Mutating a minibinder against a bacterial plasmid stabilization protein

The target is a bacterial plasmid stabilization protein: MKIIISPRAEKELKKITKIDQIAIARKIRLIKESPVILNEEKLSGYKNIYRVRIGEYRIVYRRTVKEIYIVLIGHRKDIYRLVDQFFR

The starting minibinder is: NKIIEKIKYYTPDFSEETIKKIDEIMNKNKEFKEYVEEVLKEIDSVDDEEEKKDRKFLLKLILEAAANQ

All structures and binding outcomes here are computational predictions, not assay results.

Does mutating the binder's leucine 58 to proline and glutamate 64 to aspartate improve binding? No, predicted binding is far worse. In binder helix 4, Leu58 rests against target Gln21 and Ala25, while Glu64 grazes target Ile3. The variant has no reliable placement on the target. Proline probably disrupts the helix, though this trial cannot separate the two mutations.

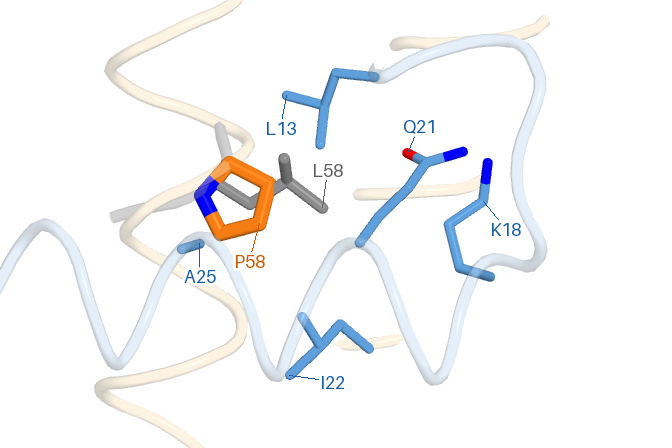
Leucine 58 to proline, overlaid on the earlier pose, with the old side chain gray, the new one orange, and target Leu13, Lys18, Gln21, Ile22 and Ala25 blue. In every panel, a dashed line is a polar contact in that particular model; the text counts only contacts that most of the models share.

What is the impact of leucine 61 to tyrosine with isoleucine 62 to leucine? Predicted binding strength drops sharply. In helix 4, Leu61 meets target Ala25 and Ile62 brushes target Glu10; afterward, no convincing complex emerges. Tyrosine may be too bulky here, but either mutation could be responsible.

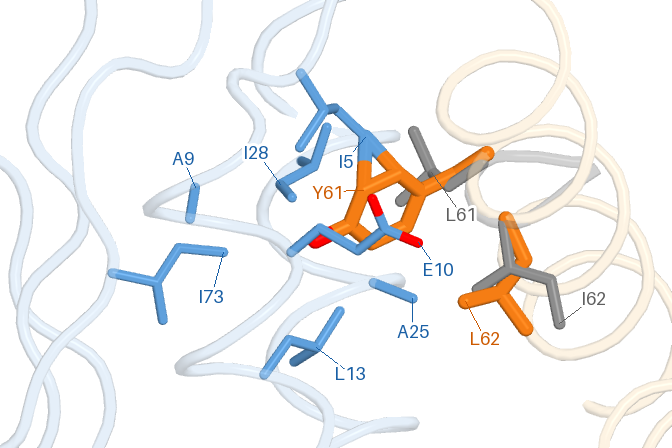
Leucine 61 to tyrosine and isoleucine 62 to leucine, with target residues including Glu10, Leu13, Ala25 and Ile28.

True or false: with isoleucine 62 to valine alone, the binder falls behind the best design so far? True, it is predicted to bind far less well. Valine is only one carbon smaller, yet the binder's placement becomes uncertain. The faint original contact with target Glu10 does not explain so large an effect.

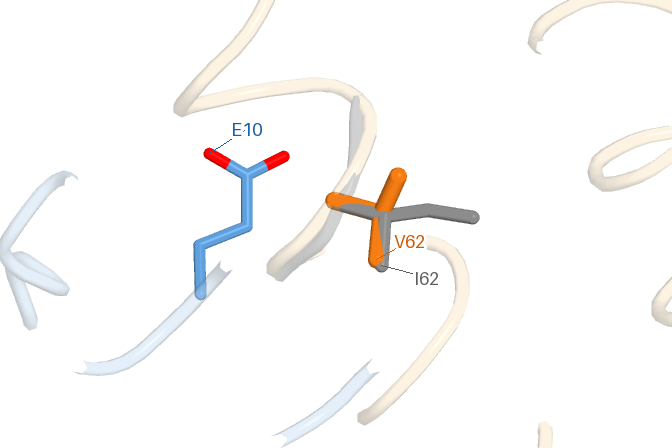
Isoleucine 62 to valine, overlaid on the earlier pose, with target Glu10.

What's the verdict on alanine 65 to tyrosine? Unfavorable: much weaker predicted binding. Ala65, late in helix 4, lightly touches target Ile5 and Glu10. With tyrosine there is no dependable pose, suggesting too little room for a large ring.

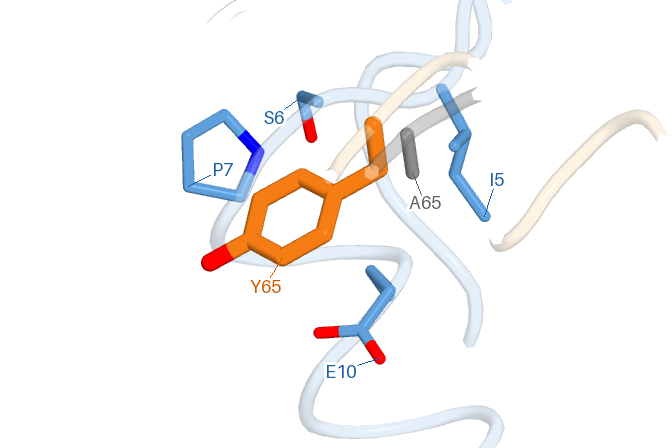
Alanine 65 to tyrosine, with target Ile5, Ser6, Pro7 and Glu10.

Does glutamate 42 to leucine with lysine 53 to glutamate improve binding? Yes, predicted binding improves, and both mutations carry forward. In helix 3, Glu42 lies against target Lys18 and Ile22, and leucine keeps the Lys18 contact. In helix 4, Lys53 puts a positive charge against the target's positive Arg29, which the new glutamate only skims. Binder Tyr35 also gains packing against target Lys18, and binder Ala65 against target Glu10. Relieving repulsion plausibly helps, as may leucine's fit against the hydrocarbon stem of Lys18, but neither mutation is tested alone.

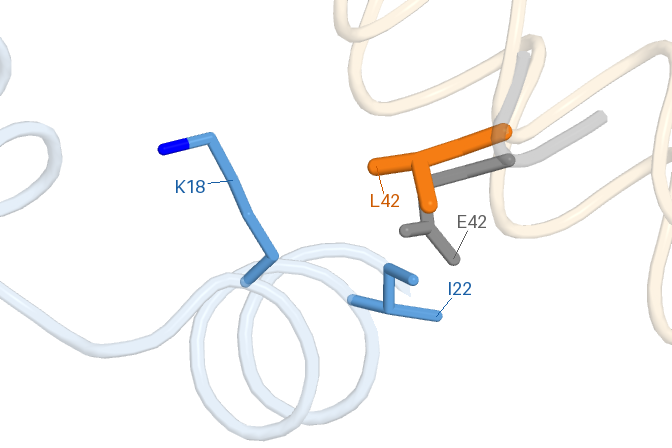
Glutamate 42 to leucine, with target Lys18 and Ile22.

How does tyrosine 35 to leucine affect binding strength? It falls steeply in the prediction. Tyr35, in helix 3, packs against target Lys14, Lys18 and Gln21 and hydrogen bonds to that glutamine. Leucine offers neither the broad ring nor the hydroxyl, which may be why the variant finds no clear position.

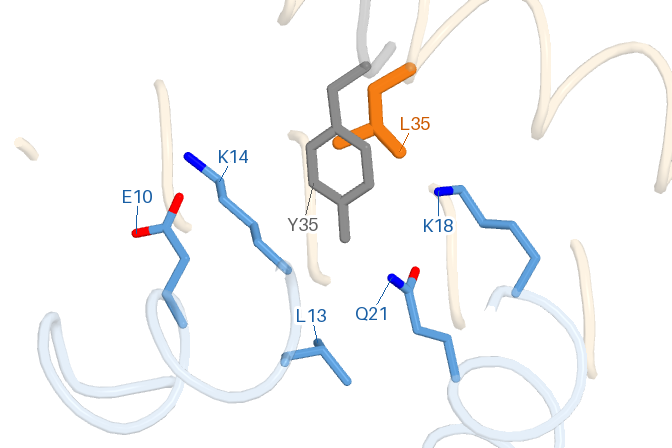
Tyrosine 35 to leucine, with target Glu10, Leu13, Lys14, Lys18 and Gln21.

True or false: glutamate 38 to lysine weakens binding? True, and by a large predicted margin. Glu38, in helix 3, forms a salt bridge with target Lys18. The new lysine still lies against Lys18, but the bridge is gone, so charge appears to matter more here than contact alone.

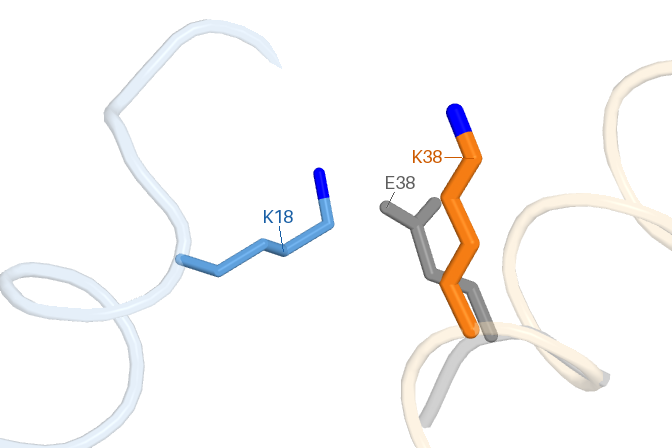
Glutamate 38 to lysine, with target Lys18.

What's the verdict on leucine 58 to tyrosine? Unfavorable: modelled binding is far weaker. Leucine fits against Gln21 and Ala25 on a target helix, whereas the tyrosine variant cannot be placed with confidence. The longer, rigid side chain probably crowds this spot.

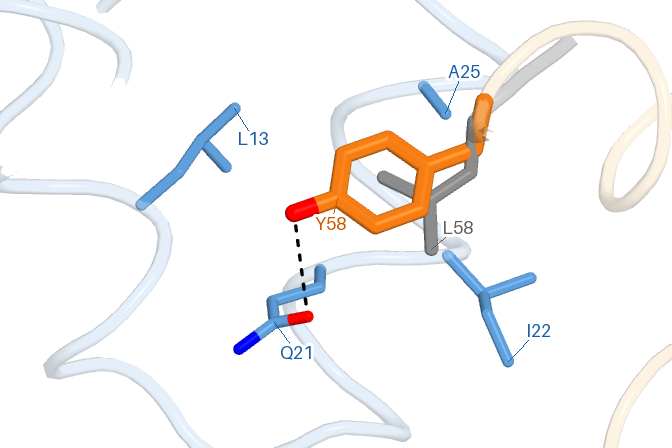
Leucine 58 to tyrosine, with target Leu13, Gln21, Ile22 and Ala25.

Is glutamate 38 to tryptophan with phenylalanine 57 to valine an improvement? No, it is a large predicted regression. Phe57, in helix 4, spreads across target Ile3, Ala25, Ile28, Arg29 and Lys32, a span valine is unlikely to cover. Tryptophan, meanwhile, cannot replace the salt bridge from Glu38 to target Lys18. No trustworthy pose remains, and both losses may contribute.

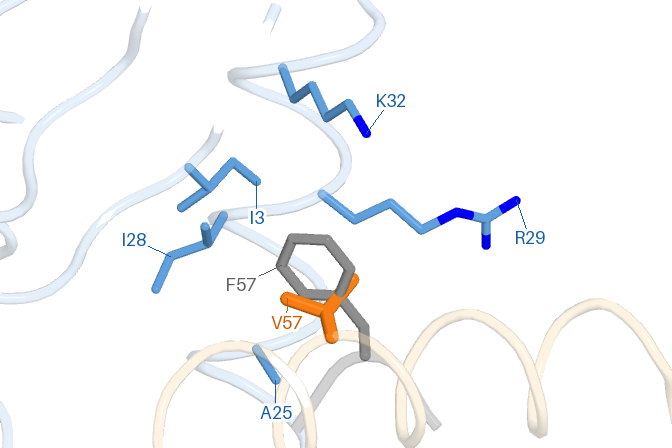
Phenylalanine 57 to valine, with target Ile3, Ala25, Ile28, Arg29 and Lys32.

What does leucine 58 to lysine do to binding strength? It is expected to decrease greatly. The packing against target Gln21 and Ala25 gives way to an uncertain complex. Burying a charge where a nonpolar side chain sat is likely costly.

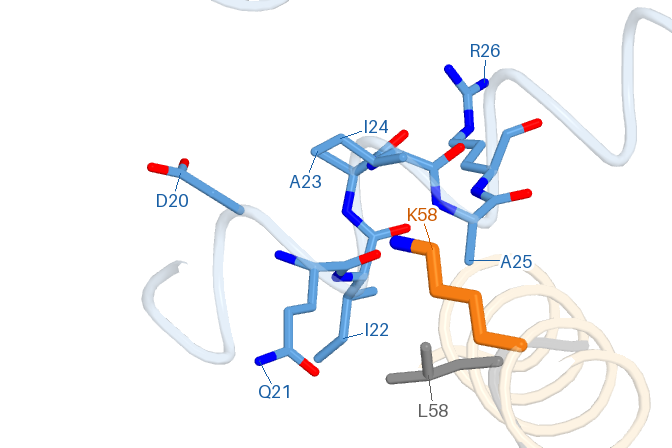
Leucine 58 to lysine, overlaid on the earlier pose, with target Asp20 through Arg26.

True or false: with leucine 58 to histidine and alanine 65 to asparagine, the binder trails the best design so far? True, computed binding is much poorer. Leu58 contacts target Gln21 and Ala25, and Ala65 now nestles against target Glu10; the variant has no well-defined pose. Both replacements are more polar and differently shaped, so either could spoil the fit.

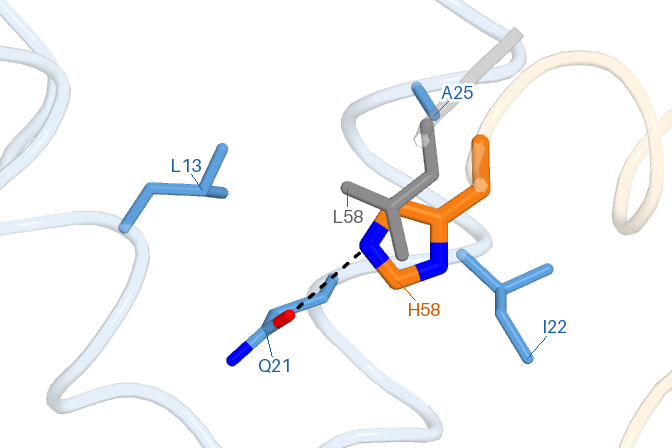
Leucine 58 to histidine, with target Leu13, Gln21, Ile22 and Ala25.

What's the verdict on isoleucine 62 to valine, now that the binder carries Leu42 and Glu53? Favorable: predicted binding is stronger, and the mutation is kept. In this background Ile62 has no consistent target contact, while valine lightly touches target Glu10 and Lys14. Such faint contacts hardly explain the gain. The same mutation fares far worse in the starting design, so its effect evidently depends on the rest of the binder.

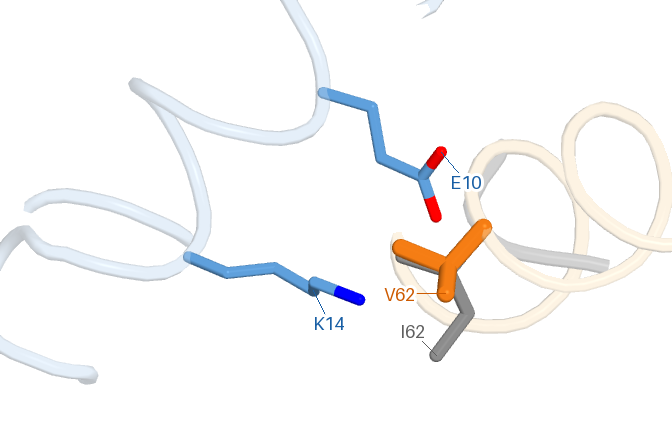
Isoleucine 62 to valine, with target Glu10 and Lys14.

Does mutating the binder's lysine 21 to arginine improve binding? No, predicted binding is about the same, and lysine stays. Neither side chain steadily contacts the target from this helix 2 position, and the charge is preserved.

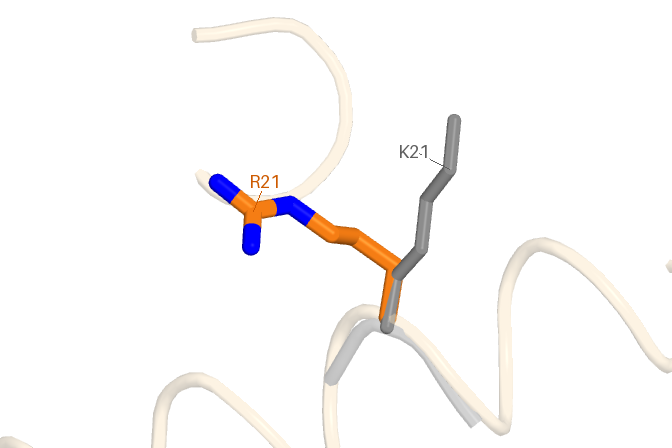
Lysine 21 to arginine, with no target residue near enough to draw.

What is the impact of aspartate 13 to glutamate? Computed binding strength is essentially unaffected, and the mutation is not kept. This binder loop position makes no lasting target contact before or after, so a slightly longer acid presumably matters little.

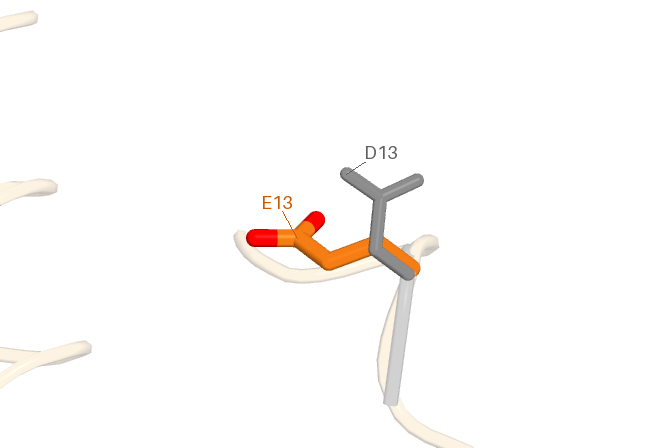
Aspartate 13 to glutamate, with no target residue nearby.

True or false: lysine 2 to isoleucine with valine 46 to alanine weakens binding? True, the variant is predicted to bind less well. Position 2 sits in binder helix 1 and position 46 in the loop between helices 3 and 4. Neither steadily engages the target in either design, so contacts do not explain the decline.

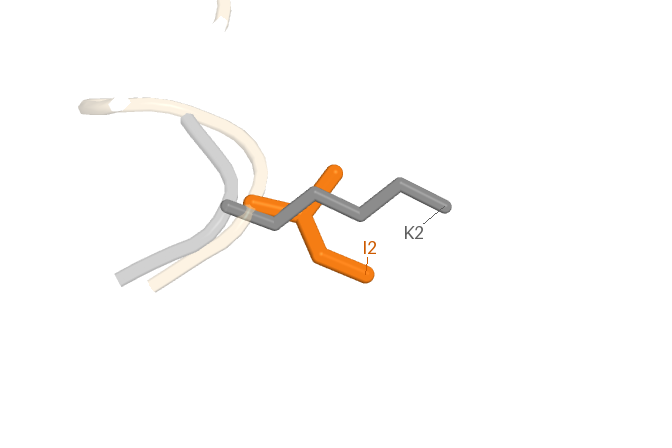
Lysine 2 to isoleucine, with no target residue in range.

What's the verdict on the binder's threonine 18 to aspartate? Indifferent: no real change in predicted binding, so threonine stays. Neither residue holds a target contact from helix 2, and the added charge seems to have no partner across the interface.

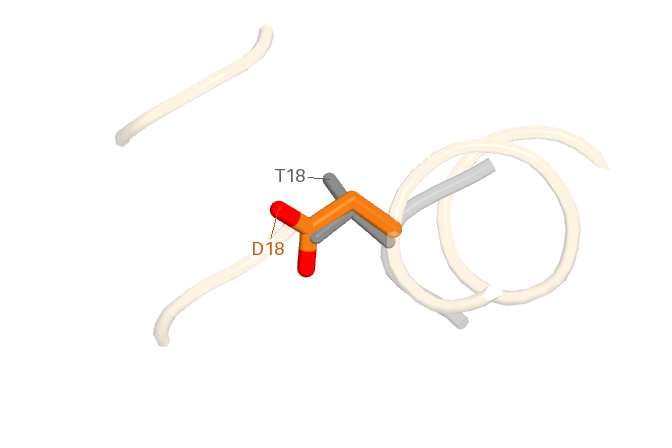
Threonine 18 to aspartate, with no target residue close enough to show.

Does valine 39 to threonine improve binding? No, the prediction is a severe regression. Val39 has no persistent target contact, yet the variant loses its reliable pose. Threonine is similar in shape but polar, so it may disturb the internal packing that positions helix 3, which carries Tyr35, Glu38 and Leu42.

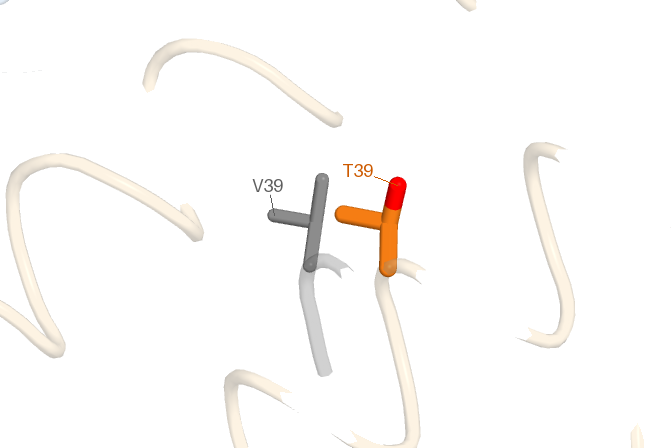
Valine 39 to threonine, with no target residue nearby.

How does leucine 58 to tyrosine affect binding with Val62 in place? Predicted binding strength again decreases sharply. Leucine's contacts with target Gln21 and Ala25 give way to an unresolved placement, suggesting that the ring still does not fit.

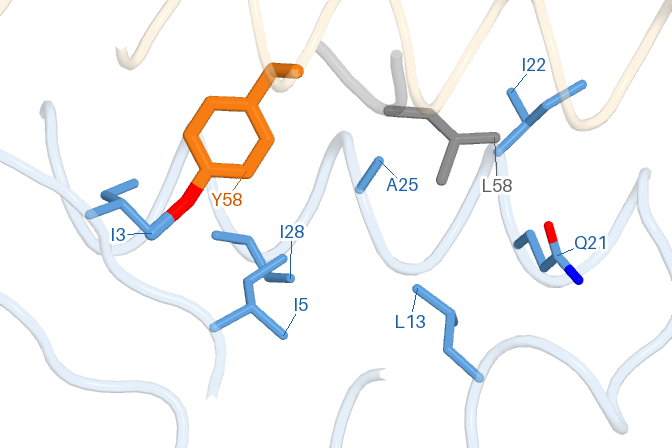
Leucine 58 to tyrosine, with target Ile3, Ile5, Leu13, Gln21, Ile22, Ala25 and Ile28.

The best design overall combines glutamate 42 to leucine, lysine 53 to glutamate and isoleucine 62 to valine. It is predicted to bind far better than the start, with a confidently modelled interface.

Its sequence is: NKIIEKIKYYTPDFSEETIKKIDEIMNKNKEFKEYVEEVLKLIDSVDDEEEKEDRKFLLKLVLEAAANQ

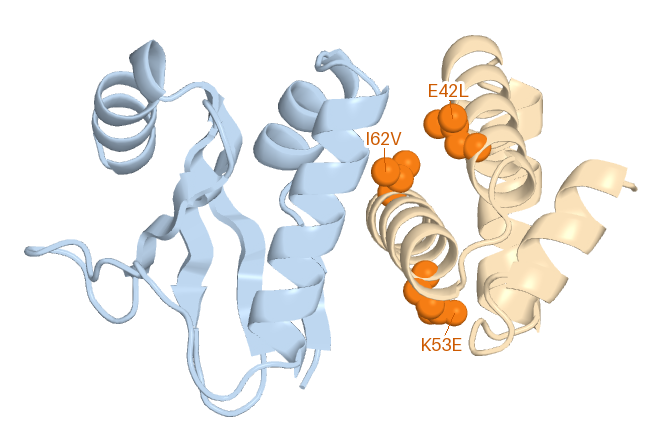
The final complex, with the target pale blue, the binder pale orange and the mutated side chains as orange spheres.

The predictions favor a binder whose helices 3 and 4 present a nonpolar center flanked by acids. At the center, binder Phe57 lays a broad ring across target Ile3, Ala25, Ile28 and Arg29, and binder Leu58 fits against target Gln21 and Ala25. Position 35 favors tyrosine, which packs along target Lys14 and Lys18 and hydrogen bonds to Gln21. Among the binder's acids, Glu38 pairs with target Lys18, Glu50 with target Arg29, and Asp54 with target Arg26 and Arg29. Binder Arg55 adds packing against target Ile22, and the small Ala65 against target Glu10. Leu42 and Glu53 are favored as a pair in the binder, and Val62 helps only with that pair present.

The predictions argue against positive charges facing target Lys18 and probably Arg29, against proline, aromatic or charged replacements for binder Leu58, and against bulk at position 65. They also favor keeping binder Val39 nonpolar, even though it makes no steady contact with the target.